The target is a glyoxalase-like domain-containing protein from Micromonospora, possibly one domain of it, and the binder is a nanobody.

Target sequence: MDEQITPILRTDNAEAAVAWYGRLGFTKDWEHRFEPDLPLFVSISRGPMRIFLSEHKGDARPDTLLYLSVHDIDAVAAEFGLSVQQAPWGPEIEVRDPDGNRLRLGATQS

Starting nanobody: QVQLQESGGGLVQAGGSLRLSCAASGSISSEAFMGWYRQAPGKQREFVAISLAGLTYYAGSVKGRFTISRDNAKNTVYLQMNSLEPEDTAVYYCNVFDGNTQYWGQGTQVTVSA

Here is the predicted structure of the unmutated complex.
Amino acid sequence: MDEQITPILRTDNAEAAVAWYGRLGFTKDWEHRFEPDLPLFVSISRGPMRIFLSEHKGDARPDTLLYLSVHDIDAVAAEFGLSVQQAPWGPEIEVRDPDGNRLRLGATQS
Amino acid sequence: QVQLQESGGGLVQAGGSLRLSCAASGSISSEAFMGWYRQAPGKQREFVAISLAGLTYYAGSVKGRFTISRDNAKNTVYLQMNSLEPEDTAVYYCNVFDGNTQYWGQGTQVTVSA
């Protein structure tokens, strides 16, 4: 099996976060709650990209930065009402999720 | 299919220690939840401890006394139970959630005498 990385991001409300990440093309793979009254843990994915979202306070800090190389940077910019910026390494945008995590997106190179 | 085999239960005096083991059949992803629940007579099954990718979670009643650990090479999860109290008396069940299916062991009895 190939090696992989799965970021774990803090969220106060996983349902709202899943909906927000849906705007970036992520879909929910599964969710897990150890008991009905405990915090939720969710897996979301888009193609090979997978992110865990945790409502558990100790798992991750808010305001985490991720860099995503995507094929659809112009469509994402339009979805969020942003202009694509030209950094020295190429076009990019940055969006914040509802919990303050930062997603910096760049175009995949061909 | 995953099959789970628990061991290490028994009778112990209050203040004592036990170590439970649960071996899973085949390979289990390091990104699967493996952990422990327990059920005392006349009560609902309750969460004890669970591990995912090195993260650990504990029920408030056992935090500081119990330690979960995992040996991915052996597909085995452990529960070190220290400072046992009579209210820890229960059948302890191993649990795996792989993102699709929950798997349960047969349970191992832990009895803590005063």

The site spans the target's strand residues I8, W30, E31, H32, F41, R50 and F52 and loop residues Q4, R33, F34, E35, L38, H56, G58 and D59. Numbering runs sequentially along each chain, without an antibody scheme.

Nothing here is measured: the structures are predictions, and binding effects are computed from them. Each round mutates the reference, the best nanobody so far.

## Round 1: E31Q and F33L

In CDR1, binder E31 forms a salt bridge with target R50, hydrogen-bonds to Q4 and T6, and touches F52. Binder F33 lies against target W30, H32, F34 and F41. What do an amide and a leucine do here?

Result: The pair is predicted to destabilize the complex severely, leaving no reliable pose. Losing the charge, the ring or both could be responsible.

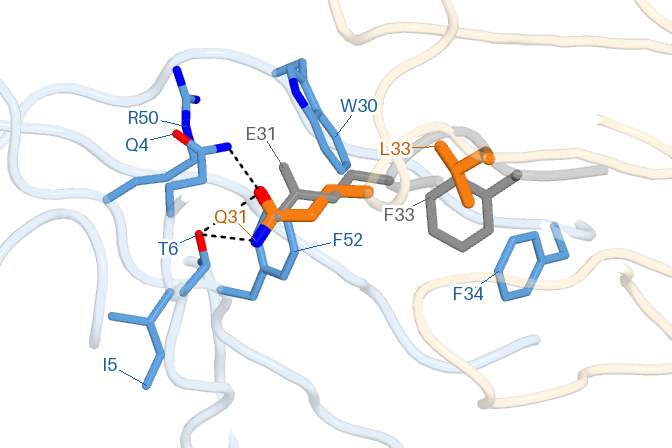
E31Q and F33L near target Q4, T6, W30, F34, R50 and F52, with old side chains gray, new ones orange and target residues blue. In every panel, a dashed line is a polar contact in that particular model; the description keeps to bonds found in a majority of the models.

## Round 2: L52H and N100G

Binder L52 in CDR2 rests on target F41 and F52, while N100 in CDR3 has no lasting contact. How do histidine and glycine fare?

Result: Computed binding goes up, and this becomes the reference. The pose shifts: binder H52 meets target F41 and H56, and G100 grazes W30. Binder F33 also reaches target H56, while binder E31 gives up its salt bridge and hydrogen bonds to sit by target I8 and the like-charged D59. New ring packing may outweigh those losses, though neither mutation is tested alone.

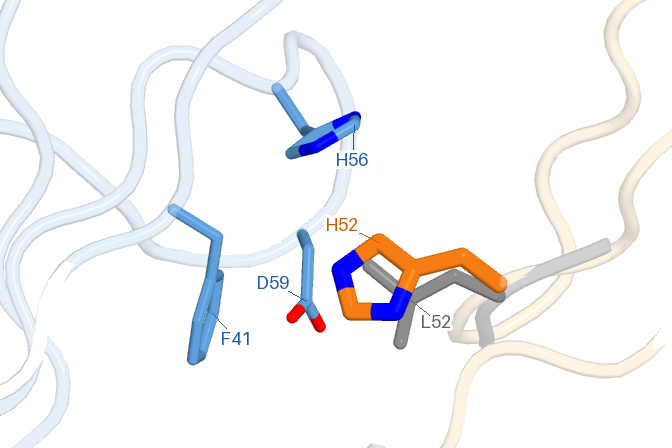
L52H with target F41, H56 and D59, the old binder laid onto the new pose.

## Round 3: Y57D and G100A

Binder Y57 in CDR2 contacts target F34, P39 and H56, hydrogen-bonding to the last. Binder G100 only brushes target W30. What follows from aspartate and alanine?

Result: The nanobody is far less likely to bind, by the model, which cannot place it confidently. A short, charged side chain probably replaces the ring's packing poorly, and alanine may restrict CDR3.

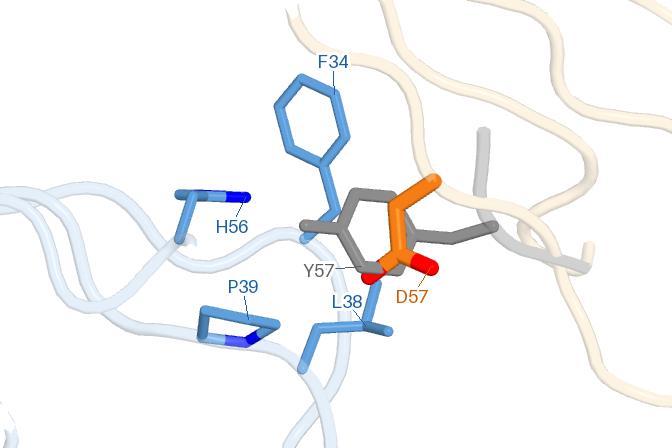
Y57D beside target F34, L38, P39 and H56.

## Round 4: Y57V and F97W

Binder Y57 leans on target F34, P39 and H56, and F97 in CDR3 on target W30 and H32. What if the first shrinks and the second grows?

Result: The change is predicted to be strongly deleterious, and no trustworthy pose emerges. Valine may fall short of tyrosine's partners, or tryptophan may crowd its neighbors.

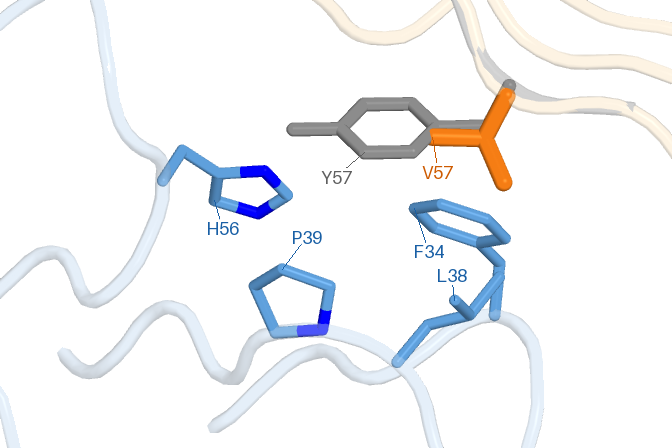
Y57V with target F34, L38, P39 and H56, laid onto the reference pose.

## Round 5: F33L and F97Y

Binder F33 now sits among target H32, F34, F41 and H56, and binder F97 against target W30 and H32. How does removing one ring and adding a hydroxyl to the other play out?

Result: Computed binding drops sharply, and the pose is uncertain. Leucine lacks a flat face to offer these aromatic neighbors, though the added hydroxyl could also matter.

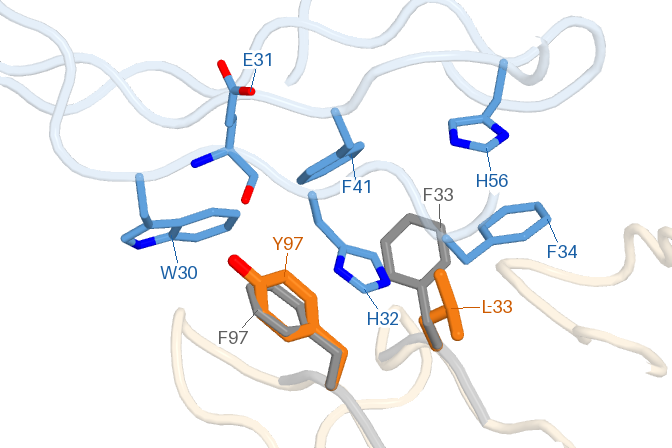
F97Y and F33L among target W30, H32, F34, F41 and H56, laid onto the reference pose.

## Round 6: E31K and Y57F

Binder E31 touches target I8 and lies near the negative D59, while binder Y57 hydrogen-bonds to target H56. What comes of reversing the charge and removing the hydroxyl?

Result: The model rates binding far less likely and settles on no pose. Lysine might have complemented target D59, but any such benefit fails to show in this pair.

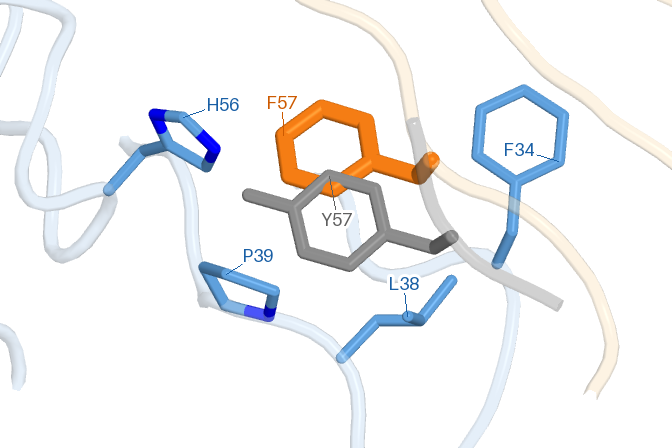
Y57F next to target F34, L38, P39 and H56.

## Round 7: F33L and A53K

Binder A53 in CDR2 touches target D59, and binder F33 contacts target H32, F34, F41 and H56. What does a lysine near the acid do alongside leucine at 33?

Result: A large destabilization is predicted, without a dependable pose. F33L accompanied similar losses in rounds 1 and 5, so this says little about lysine itself.

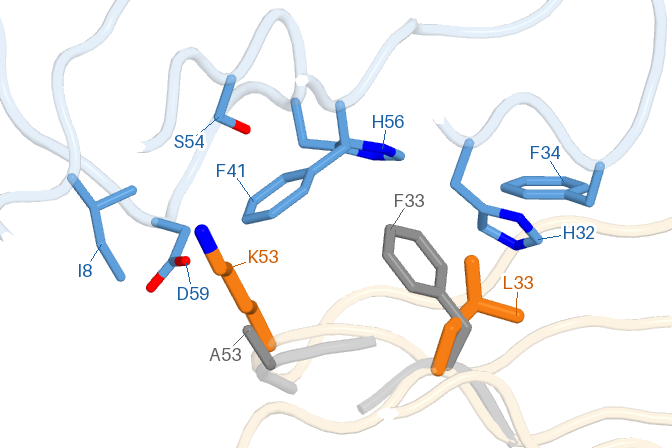
F33L and A53K near target I8, H32, F34, F41, H56 and D59, laid onto the reference pose.

## Round 8: Y57M and G99R

Binder Y57 packs against target F34 and P39 and hydrogen-bonds to H56. G99 in CDR3 skims target W30. How do two long, flexible side chains compare?

Result: Computed binding falls steeply. Binder M57 keeps the packing partners and adds target L38 but loses the hydrogen bond, and R99 still only skims target W30. Binder E31 moves toward target F52, and F33 trades target H56 for W30. Methionine may match a rigid ring poorly, or arginine may constrain the loop without gaining a partner.

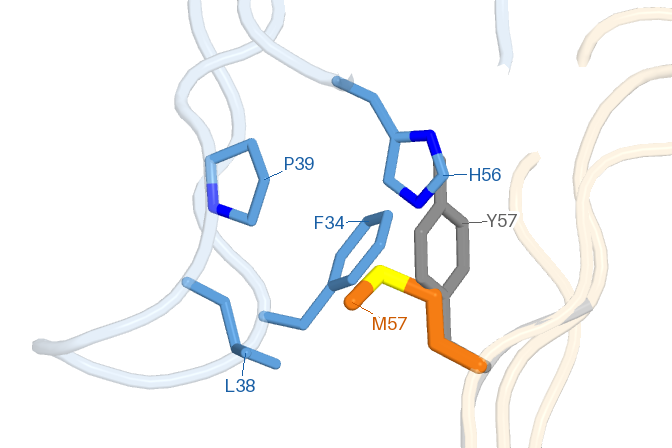
Y57M with target F34, L38, P39 and H56, the old binder laid onto the new pose.

## Round 9: H52T and Y57Q

Binder H52 contacts target F41 and H56, and binder Y57 contacts target F34, P39 and H56. Can polar side chains stand in for both rings?

Result: These mutations are predicted to be highly deleterious, with the binder's placement unresolved. Both residues can hydrogen-bond, but probably cover the target's rings less well.

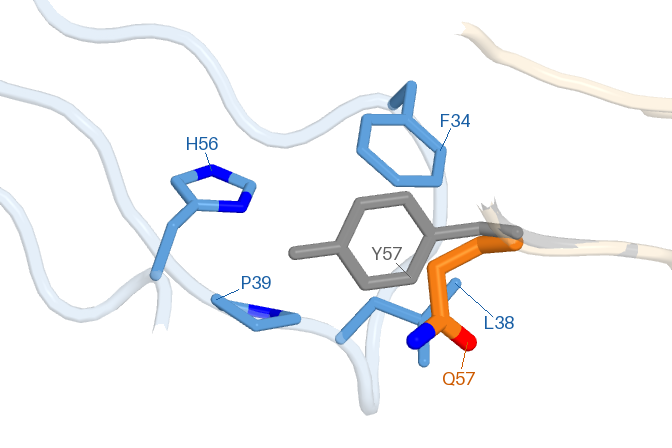
Y57Q near target F34, L38, P39 and H56, laid onto the reference pose.

## Round 10: E31Y and F33L

Binder E31 lies by target I8 and D59, and binder F33 by target H32, F34, F41 and H56. What if CDR1 carries its ring at 31 instead of 33?

Result: By the model, binding becomes much less likely, and no convincing pose forms. A ring at 31 apparently cannot make up for the one removed, and may bring its own cost.

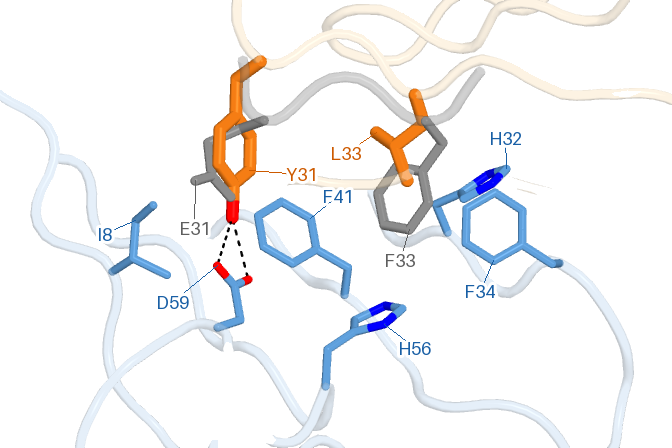
E31Y and F33L among target I8, H32, F34, F41, H56 and D59.

## Round 11: F33Y and G100D

Binder F33 nestles against target H32, F34, F41 and H56, and G100 lightly touches target W30. What happens when both become more polar?

Result: The complex is predicted to be much less stable, with no clear pose. Burying a hydroxyl among the rings may be costly, as may placing a charge beside target W30.

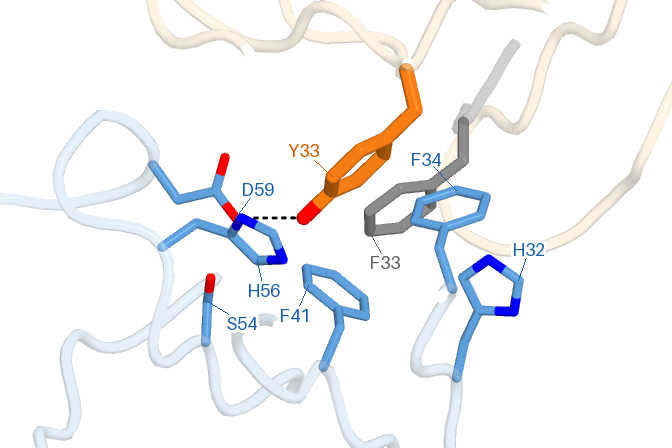
F33Y with target H32, F34, F41, S54, H56 and D59.

## Round 12: A53L and Q102N

Binder A53 touches target D59, and Q102 in CDR3 makes slight contact with target H32. What do a larger hydrophobic residue and a shorter amide bring?

Result: The pair is predicted to be beneficial and becomes the reference. In a shifted pose, binder L53 packs against target F52, while N102 has no persistent contact. Binder E31 leaves target I8 and D59, regaining F52 and the R50 salt bridge, and binder F33 swaps target H56 for W30. Hydrophobic packing and better charge pairing plausibly explain the gain, though the mutations' shares are unknown.

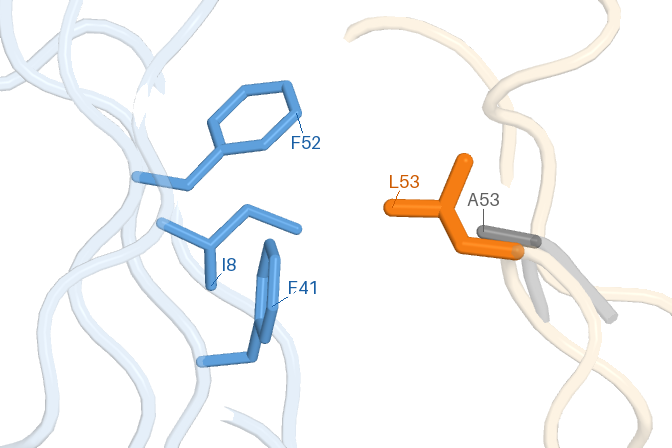
A53L with target I8, F41 and F52, the old binder laid onto the new pose.

## Round 13: H52I and L53F

Binder H52 now rests on target F41, and binder L53 on target F52. What if this CDR2 pair becomes isoleucine and phenylalanine?

Result: Computed binding goes down a long way. Binder I52 turns to target F34, F53 contacts target F41 and F52, and Y57 recovers its hydrogen bond to target H56. However, binder F33 and framework Y37 lose their packing on target F34, and binder F97 loses target E31. The new pair may disturb the fit around target F34.

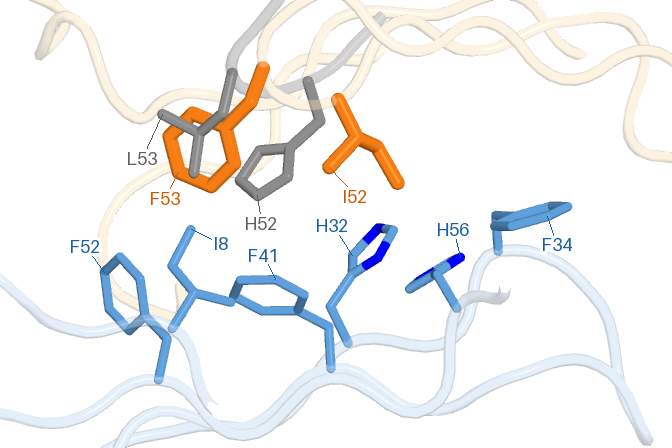
L53F and H52I among target I8, H32, F34, F41, F52 and H56.

## Round 14: E31I and H52L

Binder E31 pairs with target R50 and touches F52, while binder H52 contacts target F41. How do two aliphatic replacements fare?

Result: They are predicted to destabilize the complex greatly, and no credible pose remains. The starting nanobody docked with leucine at 52, so suspicion leans toward the lost glutamate, although the background differs.

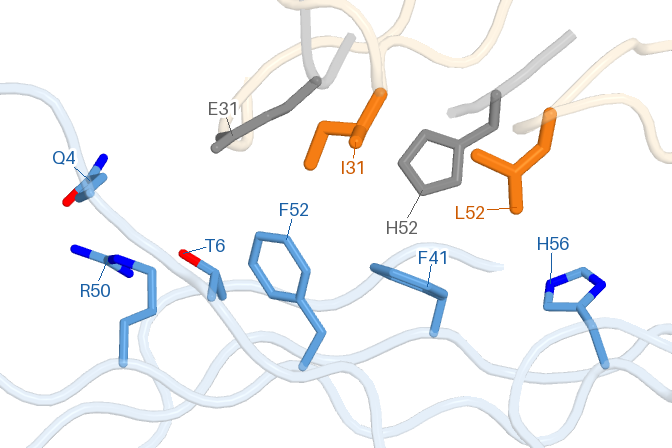
E31I and H52L near target Q4, T6, F41, R50, F52 and H56.

## Round 15: L53F and Y57F

Binder L53 lies against target F52, and binder Y57 against target F34 and H56, now without a hydrogen bond. What does phenylalanine do at both positions?

Result: The variant is less likely to bind, by the model. Binder F57 keeps the same partners and F53 adds target I8, but binder F33 and Y37 again stop packing on target F34. Round 13 shares both L53F and this loss, hinting that a ring at 53 displaces the binder.

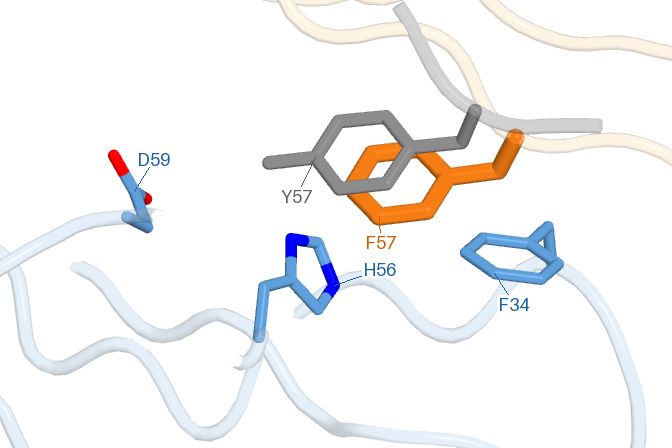
Y57F beside target F34, H56 and D59.

## Round 16: E31S and G100T

Binder E31 contacts target R50 and F52, and G100 sits at the edge of target W30. What is the effect of small hydroxyl side chains at both?

Result: Predicted binding declines drastically, with no well-defined pose. Serine cannot form the salt bridge, and branched threonine may limit the shapes CDR3 can adopt.

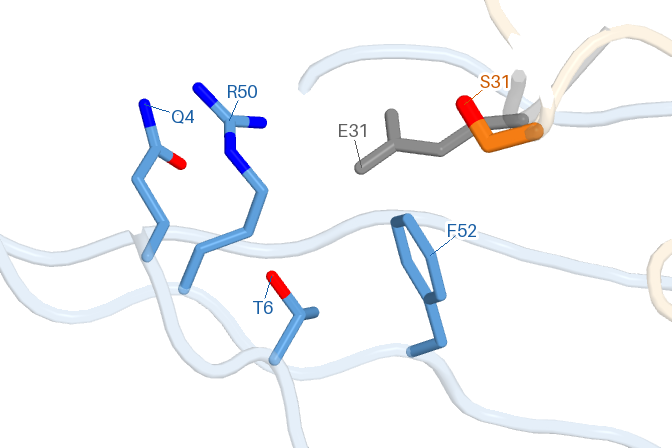
E31S with target Q4, T6, R50 and F52.

## Round 17: F97L and G100L

Binder F97 covers target W30, E31 and H32, while G100 just reaches target W30. How does CDR3 respond to two leucines?

Result: The outcome is predicted to be severely deleterious, and the model finds no firm placement. Leucine may cover the strand less well than phenylalanine, or fit badly where glycine was.

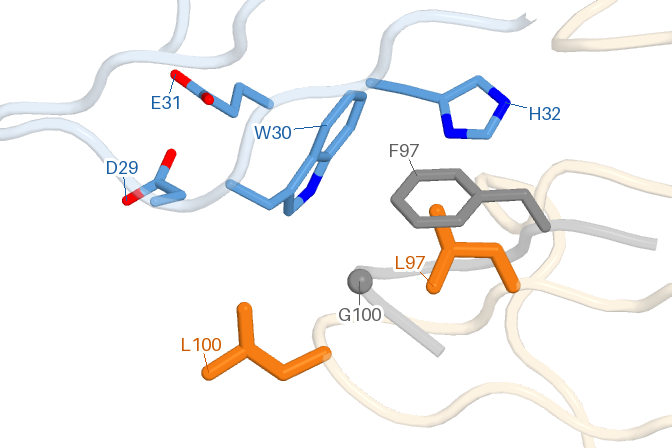
F97L and G100L by target D29, W30, E31 and H32.

## Round 18: L55W and G99I

Binder L55 in CDR2 touches target D59, and G99 has marginal contact with target W30. What does extra hydrophobic bulk do?

Result: Computed binding goes down. Binder W55 reaches target F34 and H56 as well as D59, and I99 remains marginal, but binder Y37 no longer packs against target F34. That loss may outweigh the added surface.

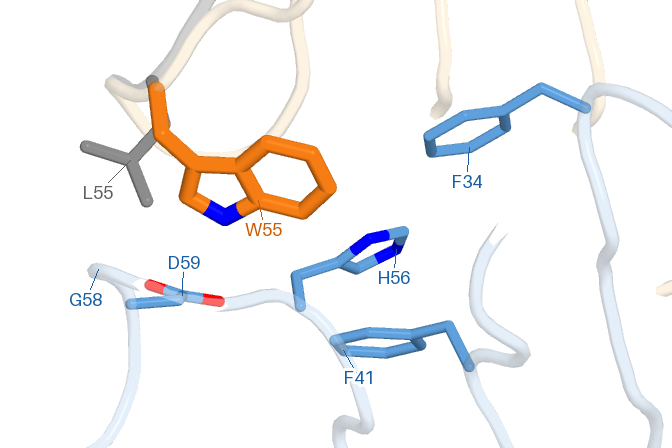
L55W with target F34, F41, H56, G58 and D59.

## The final design

The best design comes from round 12 and carries L52H, A53L, N100G and Q102N. Its interface is confidently modelled, and it is predicted to bind far better than the start.

Final nanobody: QVQLQESGGGLVQAGGSLRLSCAASGSISSEAFMGWYRQAPGKQREFVAISHLGLTYYAGSVKGRFTISRDNAKNTVYLQMNSLEPEDTAVYYCNVFDGGTNYWGQGTQVTVSA

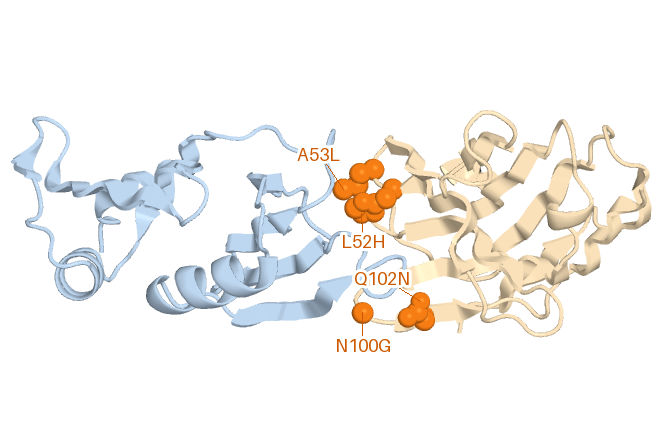
The final complex, with the target pale blue, the binder pale orange and side chains that differ from the start as orange spheres.

## What this target wants

The predictions favor a binder that fits closely around target F34, using F33, I50, Y57 and framework residues Y37 and F47. Binder Y37 also hydrogen-bonds to the backbone of target F34, and a backbone hydrogen bond links binder F47 to target E35.

On the binder, they favor phenylalanine at 33 among the target's rings, phenylalanine at 97 over target W30 and H32, and tyrosine at 57 against target F34 and H56. Glutamate at 31 complements target R50, histidine at 52 suits target F41, and leucine at 53 suits target F52. Leucine at 55 and glycine at 99 and 100 are also preferred, although the glycines hardly touch the target.

Because mutations always come in pairs, these individual preferences remain inferences. With that caution, the predictions argue against replacing binder E31, F33, Y57 or F97, even conservatively, and against large rings at 53 or 55, whose extra contacts come with lost packing around target F34.